# Tuning a minibinder against a single-stranded DNA-binding protein

Our target is a single-stranded DNA-binding protein from Bacteroidota, possibly just one domain of it.

Target sequence: MNTLRNSVRLFGNVGQDPEIKTLENGNKLAKFSLATTEKFRDSKGEITEETTWHNLVVWGKQADTIEKYVKKGEKLLIEGRLTNRSYEAKDGTKKYITEIVVNEFLFAGLPKNKLNNEENVVAESDLPF

Starting minibinder: GDDELREFMRFVRELLRRHLNGNSRRFELFEALAREYWRELYDEYSLEEFKELMKEYVKRLNQ

Backbone model:
């Protein structure tokens, strides 16, 4: 069950093929972005879309699954927790990054061959990647 | 309506017990996903078609 203190649920599309790293201790890490797109009515009354980008981090055995099966455009439903960290950029300035450490995920696309041709179209022209 | 959604979700939960038992987080995520797709598509598919779609989807989760 998700903790009340720090829980995030996101439903969206993978922005780039995941970056995989294996650390010196053998632990595996997968990093990728997830785009969530929401529709809303703007001040002129027209429907617009807002896309939010999220940085996801997956550790361990789940990173193996990400490496094998997740590509750009894949639709995922995830549950995880927020983390914030900082680092020093090359120019000496302090930068901040928010990452979501994934606790659990599902492949969220319905079987594409039988249900929905629209997913094939949406992955190319309508997403902000 | 509401009665069909209840029957669909009962079916989904039974399907999940058979295939995802022991992983409560995945169970909860799949349940939420099934409910969301019902809301989006219920007027395009019959209840029996939805049940078949969920059977196919769960098979893919176990791969």
């Amino acid at each position: 069950m998700n903790t009340l203190r720090n829980s995030v649920r996101l439903f969206g599309n993978v922005g780039q093929d995941p970056e995989i790293k294996t650390l010196e201790n053998g632990n595996k890490l997968a990093k990728f972005s997830l785009a969530t797109t929401e529709k809303f009515r703007d001040s002129k009354g027209e429907i617009t879309e807002e896309t939010t980008w999220h940085n996801l981090v997956v550790w361990g055995k789940q990173a193996d699954t990400i490496e094998k099966y997740v590509k750009k455009g894949e639709k995922l439903l995830i549950e995880g927790r927020l983390t914030n960290r900082s680092y020093e950029a090359k120019d000496g300035t302090k930068k901040y990054i928010t990452e979501i450490v994934v606790n659990e995920f599902l492949f969220a696309g319905l079987p594409k061959n039988k249900l929905n041709n629209e997913e094939n179209v949406v992955a190319e022209s309508d997403l902000p990647f | 309506g509401d009665d069909e959604l209840r029957e669909f979700m009962r079916f989904v939960r039974e399907l999940l017990r058979r295939h995802l038992n022991g992983n409560s987080r995945r169970f909860e995520l799949f349940e939420a996903l099934a409910r969301e797709y019902w809301r989006e598509l219920y007027d395009e598919y019959s209840l029996e078609e939805f049940k078949e779609l969920m059977k196919e989807y769960v098979k893919r989760l176990n791969q």

Every structure and binding outcome we discuss comes from a prediction model, not from measurement.

## Trial 1: E49Q and R60V

We begin in the binder's third helix, where Glu49 has no steady contact and Arg60 rests against target Pro111. The predicted outcome leaves the complex about as stable as before, so the starting design remains the running best.

Gln49 also finds no partner, while Val60 meets target Leu127 and Phe129, and binder Leu41 reaches target Leu110. The new packing may simply offset the old.

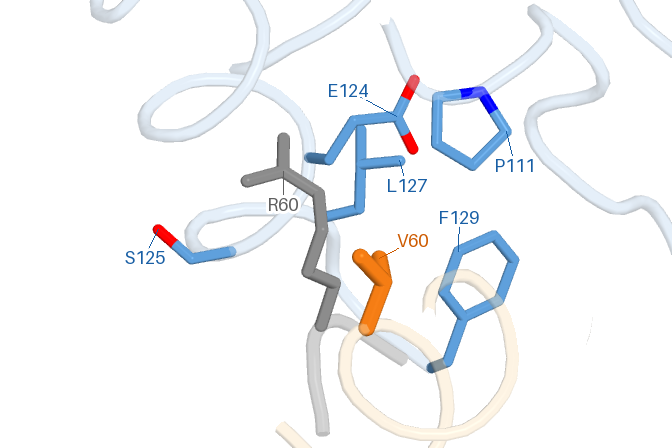
R60V near target Pro111, Leu127 and Phe129, with the old side chain gray, the new one orange and target residues blue. These views use one predicted model apiece and draw its polar contacts as dashes; the description keeps to bonds found in a majority of the models.

## Trial 2: E36L and Y57R

Glu36, in the binder's second helix, has no steady partner. Tyr57 hydrogen-bonds to the backbone of target Phe107 and packs against Phe107, Ala108 and Pro111. We change both, and the predicted outcome is a large improvement. This becomes the running best.

The binder shifts. Leu36 covers target Phe11 and Leu77, and Arg57 hydrogen-bonds to the backbone of target Gly109. Binder Leu29, Leu33 and Arg60 gain contacts with target Ile78, Leu77 and Phe107, respectively. Replacing a carboxylate with leucine plausibly suits this hydrophobic surface, though we cannot separate the two mutations.

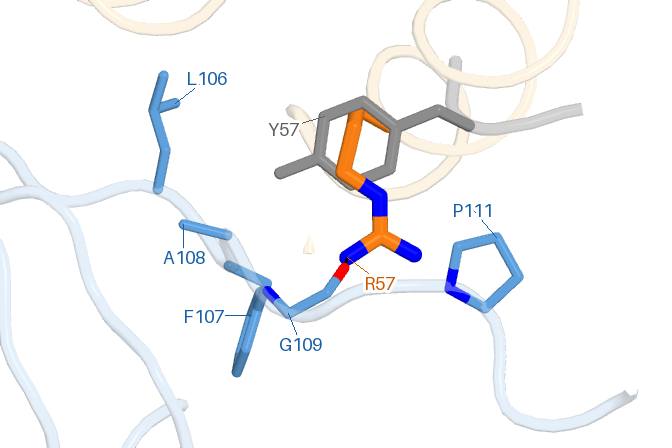
Y57R beside target Phe107, Ala108, Gly109 and Pro111.

## Trial 3: L33Q and L53Y

Binder Leu33 sits against target Leu77, Leu106 and Ala108, while Leu53, in the third helix, touches target Leu110 and Pro111. These mutations likely disfavor complex formation strongly, and we drop them.

The model finds no convincing bound arrangement. Glutamine may bury a polar amide among hydrophobic groups, or tyrosine may crowd the target's loop.

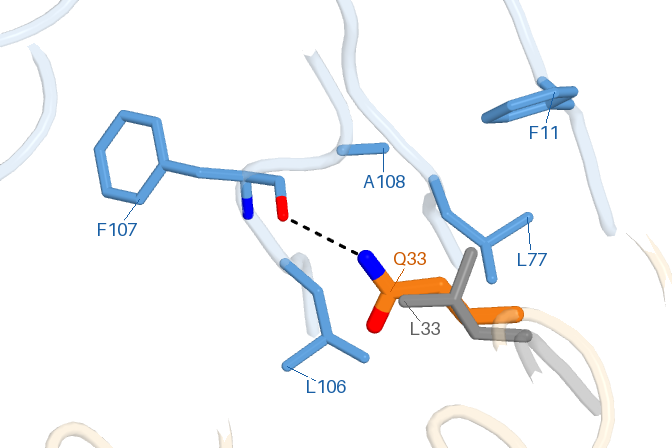
L33Q near target Leu77, Leu106 and Ala108.

## Trial 4: A32V and L53V

Now consider binder Ala32, which touches target Arg9, and Leu53 again, on target Leu110 and Pro111. Predicted binding holds, so the running best stays.

Val32 adds target Leu77, while the shorter Val53 keeps only Pro111. Both positions appear to accept a small hydrophobic side chain, with a gain perhaps balancing a loss.

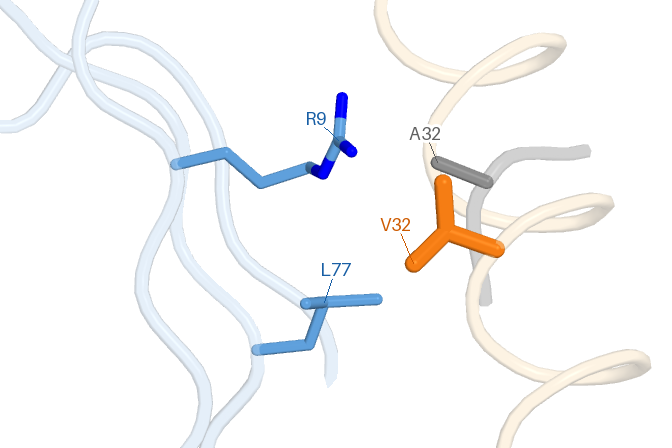
A32V beside target Arg9 and Leu77.

## Trial 5: Y37H and L41I

In the second helix, Tyr37 hydrogen-bonds to the backbone of target Ala108, and both it and Leu41 lean on target Leu110. The computed outcome is a greatly destabilized complex, and neither mutation stays.

No reliable pose emerges. Histidine may be too short to replace tyrosine's hydrogen bond, and isoleucine's branching could also disturb the packing.

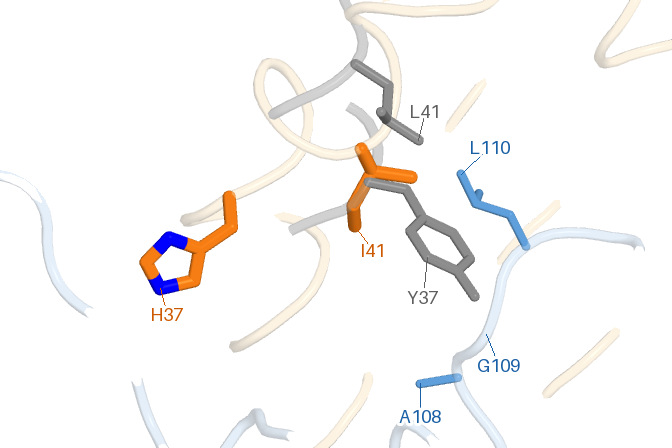
Y37H and L41I, overlaid on the earlier design's pose, near target Ala108, Gly109 and Leu110.

## Trial 6: F30N and L53D

Binder Phe30 rests on target Leu106, and Leu53 on target Leu110 and Pro111. With both changed, the predicted outcome is a steep decline. We keep the running best.

Asn30 only grazes Leu106, Asp53 forms a salt bridge with target Lys114, and the binder shifts, pulling its Leu29 off target Ile78. An exposed ion pair apparently cannot repay the lost hydrophobic packing.

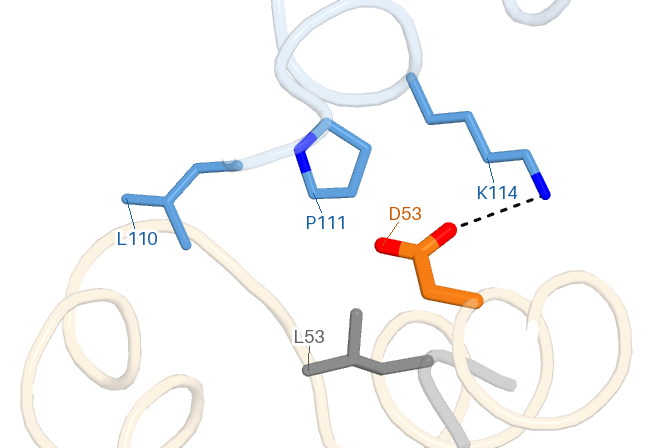
L53D near target Leu110, Pro111 and Lys114.

## Trial 7: L41E and R60I

Here binder Leu41 starts against target Leu110, and Arg60 against target Phe107. The pair likely disfavors complex formation, so we set it aside.

Both new residues keep those partners, and binder Leu61 even gains target Leu106, so the contacts alone don't explain the decline. Placing charged Glu41 beside a leucine is one possible cost.

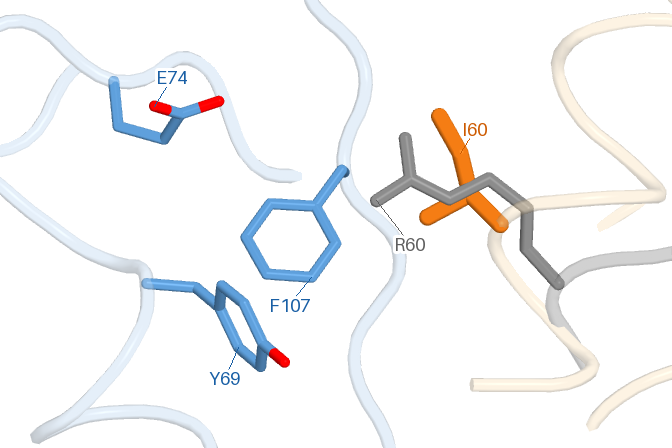
R60I with target Tyr69, Glu74 and Phe107.

## Trial 8: L29S and R60M

Binder Leu29, in the second helix, nestles among the target's strands, touching Arg9, Leu77, Ile78, Glu79, Glu104, Phe105 and Leu106. Arg60 lies on target Phe107. Predicted binding worsens sharply, and the running best stands.

The model cannot place this variant with any certainty. Small, polar serine probably leaves Leu29's site unfilled, although Met60 may contribute.

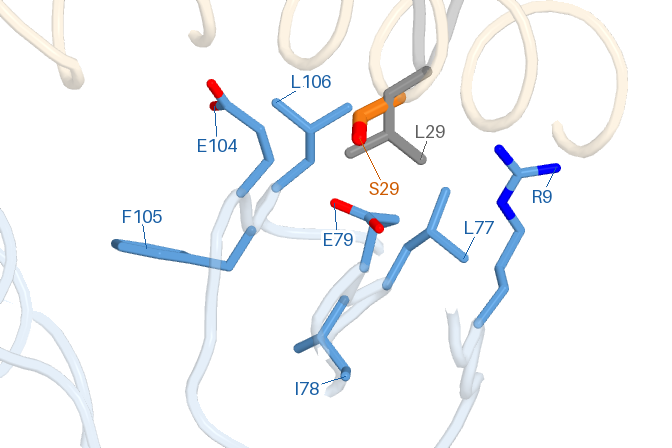
L29S among target Arg9, Leu77, Glu79 and Leu106.

## Trial 9: L29N and L41F

We return to binder Leu29, on the strands around target Leu77, and to Leu41, on target Leu110. The predicted outcome is a severely destabilized complex, so we discard both mutations.

Again there is no dependable pose. Asparagine is near leucine in size but polar, suggesting that filling the space at 29 is not enough. The bulkier Phe41 could also be responsible.

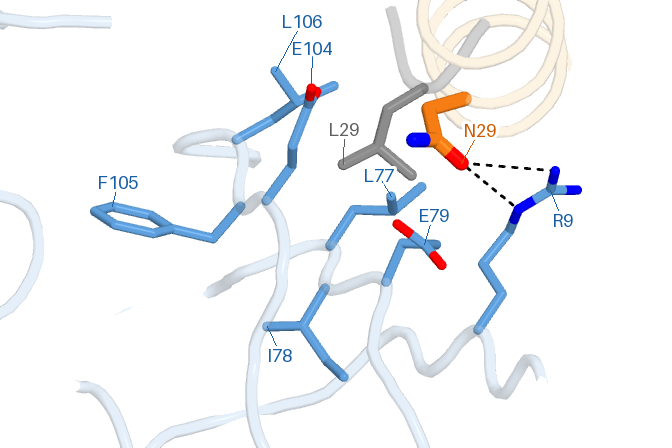
L29N among target Leu77, Ile78, Phe105 and Leu106.

## Trial 10: L33I and R60F

Binder Leu33 contacts target Leu77, Leu106 and Ala108, and Arg60 contacts target Phe107. We change the two together, and the computed outcome is a large decline. The running best is unchanged.

No clear binding mode appears. Isoleucine is hydrophobic too, but branches nearer the backbone, so position 33 may depend on shape. We cannot rule out the new ring at 60.

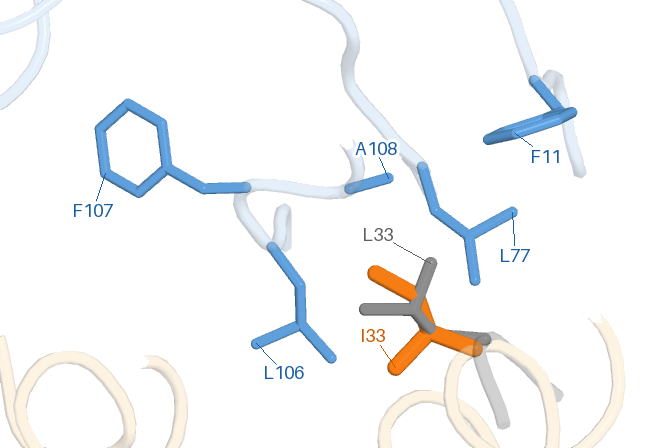
L33I near target Phe11, Leu77, Leu106 and Ala108.

## Trial 11: Y45I and R57F

Tyr45, in a binder loop, just brushes target Leu110, Pro111 and Lys114. Arg57 hydrogen-bonds to the backbone of target Gly109. These mutations likely favor complex formation, and we carry both into a new running best.

Ile45 has no steady contact, while Phe57 lies against target Ala108, Gly109 and Leu110. The binder shifts, bringing its Tyr37 onto target Phe11 and its Arg60 into a salt bridge with target Glu74. A flat ring may suit this loop of small and nonpolar residues, though the credit belongs to the pair.

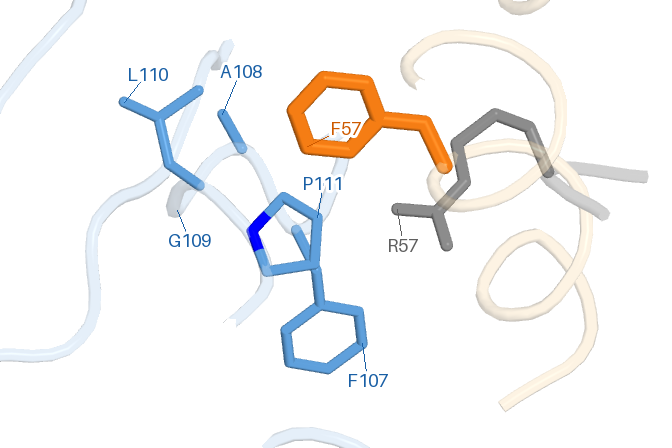
R57F beside target Ala108, Gly109 and Leu110.

## Trial 12: R26N and Y37I

Binder Arg26, in the second helix, forms a salt bridge with target Glu104. Tyr37 packs on target Phe11 and Leu110 and hydrogen-bonds to the Ala108 backbone. Modelled binding worsens greatly, and we keep neither mutation.

Asn26 hardly reaches Glu104, and Ile37 only skims Ala108. Binder Leu29 and Leu33 also lose part of their packing. Removing both polar anchors probably loosens the whole helix.

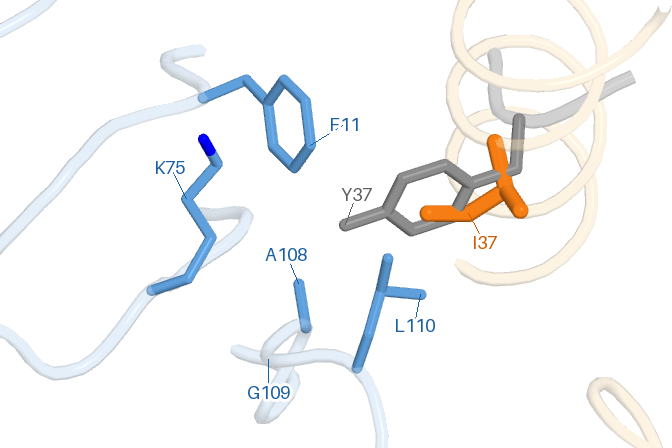
Y37I near target Phe11, Ala108 and Leu110.

## Trial 13: I45T and F57W

Binder Ile45 has no regular partner, whereas Phe57 covers target Ala108, Gly109 and Leu110. The predicted outcome is a much less stable complex, so the running best stays.

Thr45 makes no steady contact either. Trp57 keeps Ala108 and Leu110 but loses Gly109, and the binder moves, its Leu33 trading target Leu106 for Phe11. The larger ring may push it out of register.

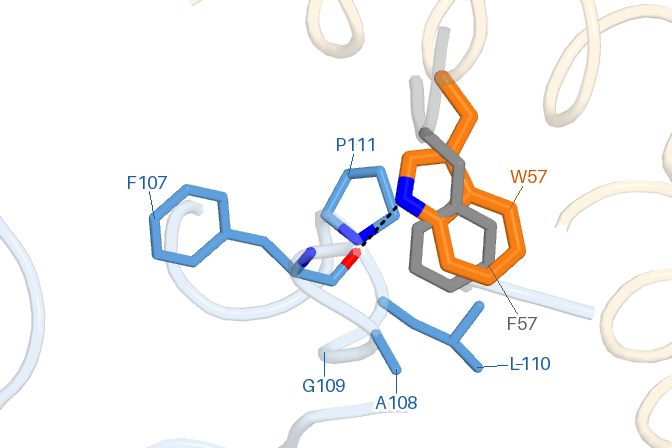
F57W beside target Ala108, Gly109 and Leu110.

## Trial 14: F57M and Q63N

Again Phe57 starts on target Ala108 through Leu110, while the binder's last residue, Gln63, touches target Tyr69. For this change the predicted outcome is a decline, and we pass it over.

Met57 contacts target Ala108 and Pro111, and Asn63 only brushes target Thr65. Binder Leu29 slips off target Ile78 and Phe105. Flexible methionine may brace the interface less well than a ring, though the lost Tyr69 contact could matter too.

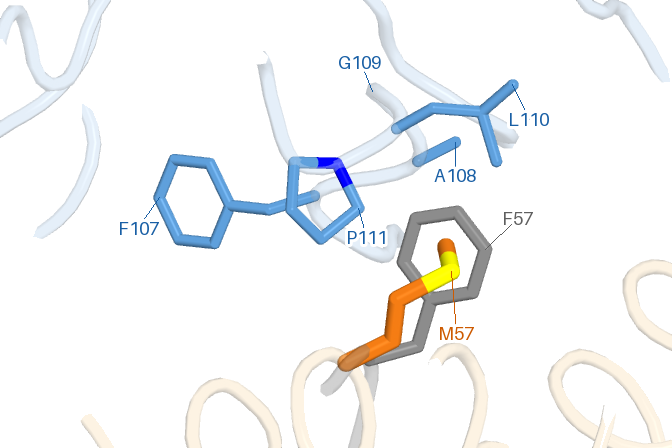
F57M near target Ala108, Gly109, Leu110 and Pro111.

## Trial 15: I45D and F57I

We revisit binder Ile45, without a steady contact, and Phe57, on the target's Ala108 loop. These mutations likely disfavor complex formation heavily, and we drop them.

The model settles on no credible pose. Branched isoleucine may fit poorly where the flat ring lay, or aspartate may unsettle the binder's own loop.

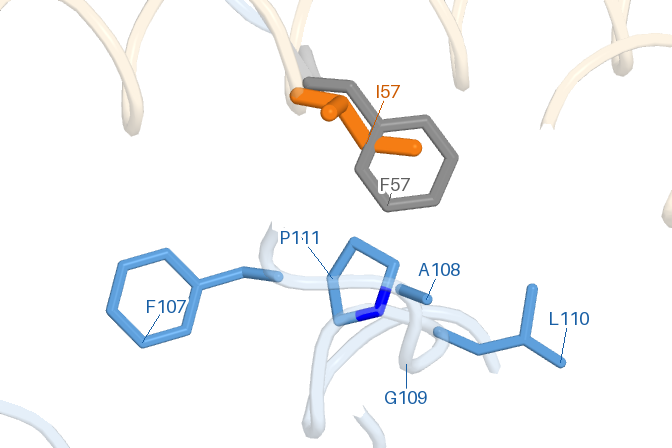
F57I near target Ala108, Gly109 and Leu110.

## Trial 16: L29Y and R60H

Binder Leu29 occupies its site around target Leu77 and Leu106, and Arg60 now pairs with target Glu74 while resting on Phe107. Predicted binding worsens drastically, leaving the running best in place.

No trustworthy arrangement results. Tyrosine is probably too large for Leu29's site, and shorter, mostly neutral histidine is unlikely to preserve the salt bridge.

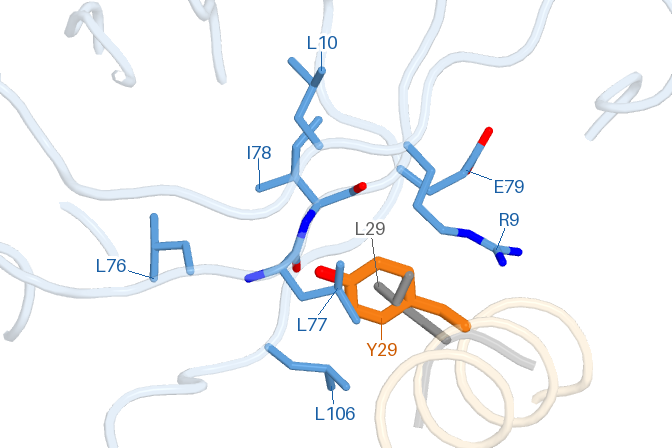
L29Y, overlaid on the earlier design's pose, among target Arg9, Leu77, Ile78 and Leu106.

## Trial 17: G22A and E48R

Neither Gly22, in a binder loop, nor Glu48, in the third helix, steadily touches the target. The computed outcome is a more stable complex, and this becomes the running best.

The new residues make no steady contact either. Elsewhere, binder Arg26 gains a hydrogen bond to the backbone of target Phe105, and binder Glu56 packs against target Lys114. The effect is presumably indirect, and the contacts don't reveal its cause.

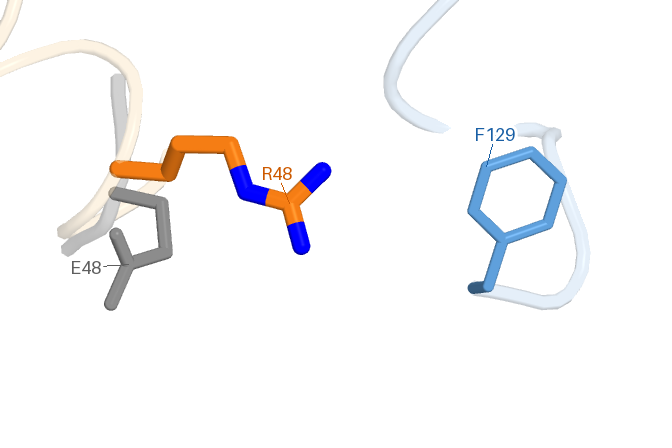
E48R with target Phe129.

## What this target wants

The best design overall carries G22A, E36L, Y45I, E48R and Y57F, the last reached by way of arginine. It is predicted to bind far better than the start.

Final minibinder: GDDELREFMRFVRELLRRHLNANSRRFELFEALARLYWRELYDEISLREFKELMKEFVKRLNQ

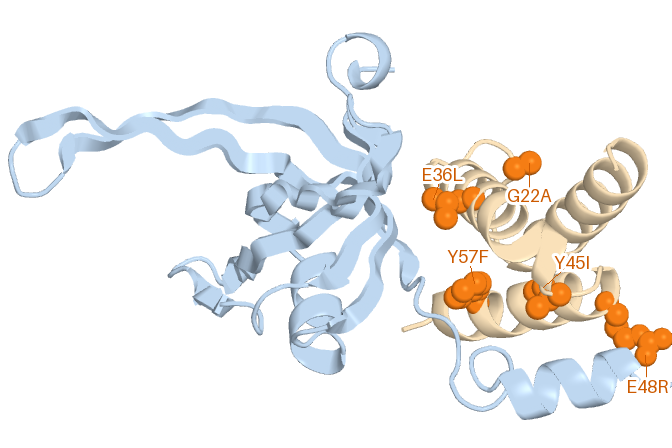
The final complex, with the target pale blue, the binder pale orange and side chains that differ from the start as orange spheres.

Because mutations came in pairs, our position-by-position lessons are inferences. The predictions favor a hydrophobic face on the binder's second helix: Leu29 and Leu33 over target Leu77 and Leu106, Phe30 on Leu106, and Leu36 on Phe11. Tyr37 offers both a ring for packing and a hydroxyl for the target's Ala108 backbone.

Along the target's loop from Ala108 to Pro111, they favor leucine at binder position 41, leucine or valine at 53, and phenylalanine at 57. Around the edges, they favor complementary charges: binder Arg25, Arg26, Arg60 and Glu56 pair with target Glu79, Glu104, Glu74 and Lys114, respectively.

The predictions argue against polar side chains at binder positions 29, 30, 33, 41 and 53, against shortening 26 or 37, and against oversized rings at 29 or 57. Even isoleucine for leucine deserves caution at 33 and 41, because this surface appears to ask for shape as well as hydrophobicity.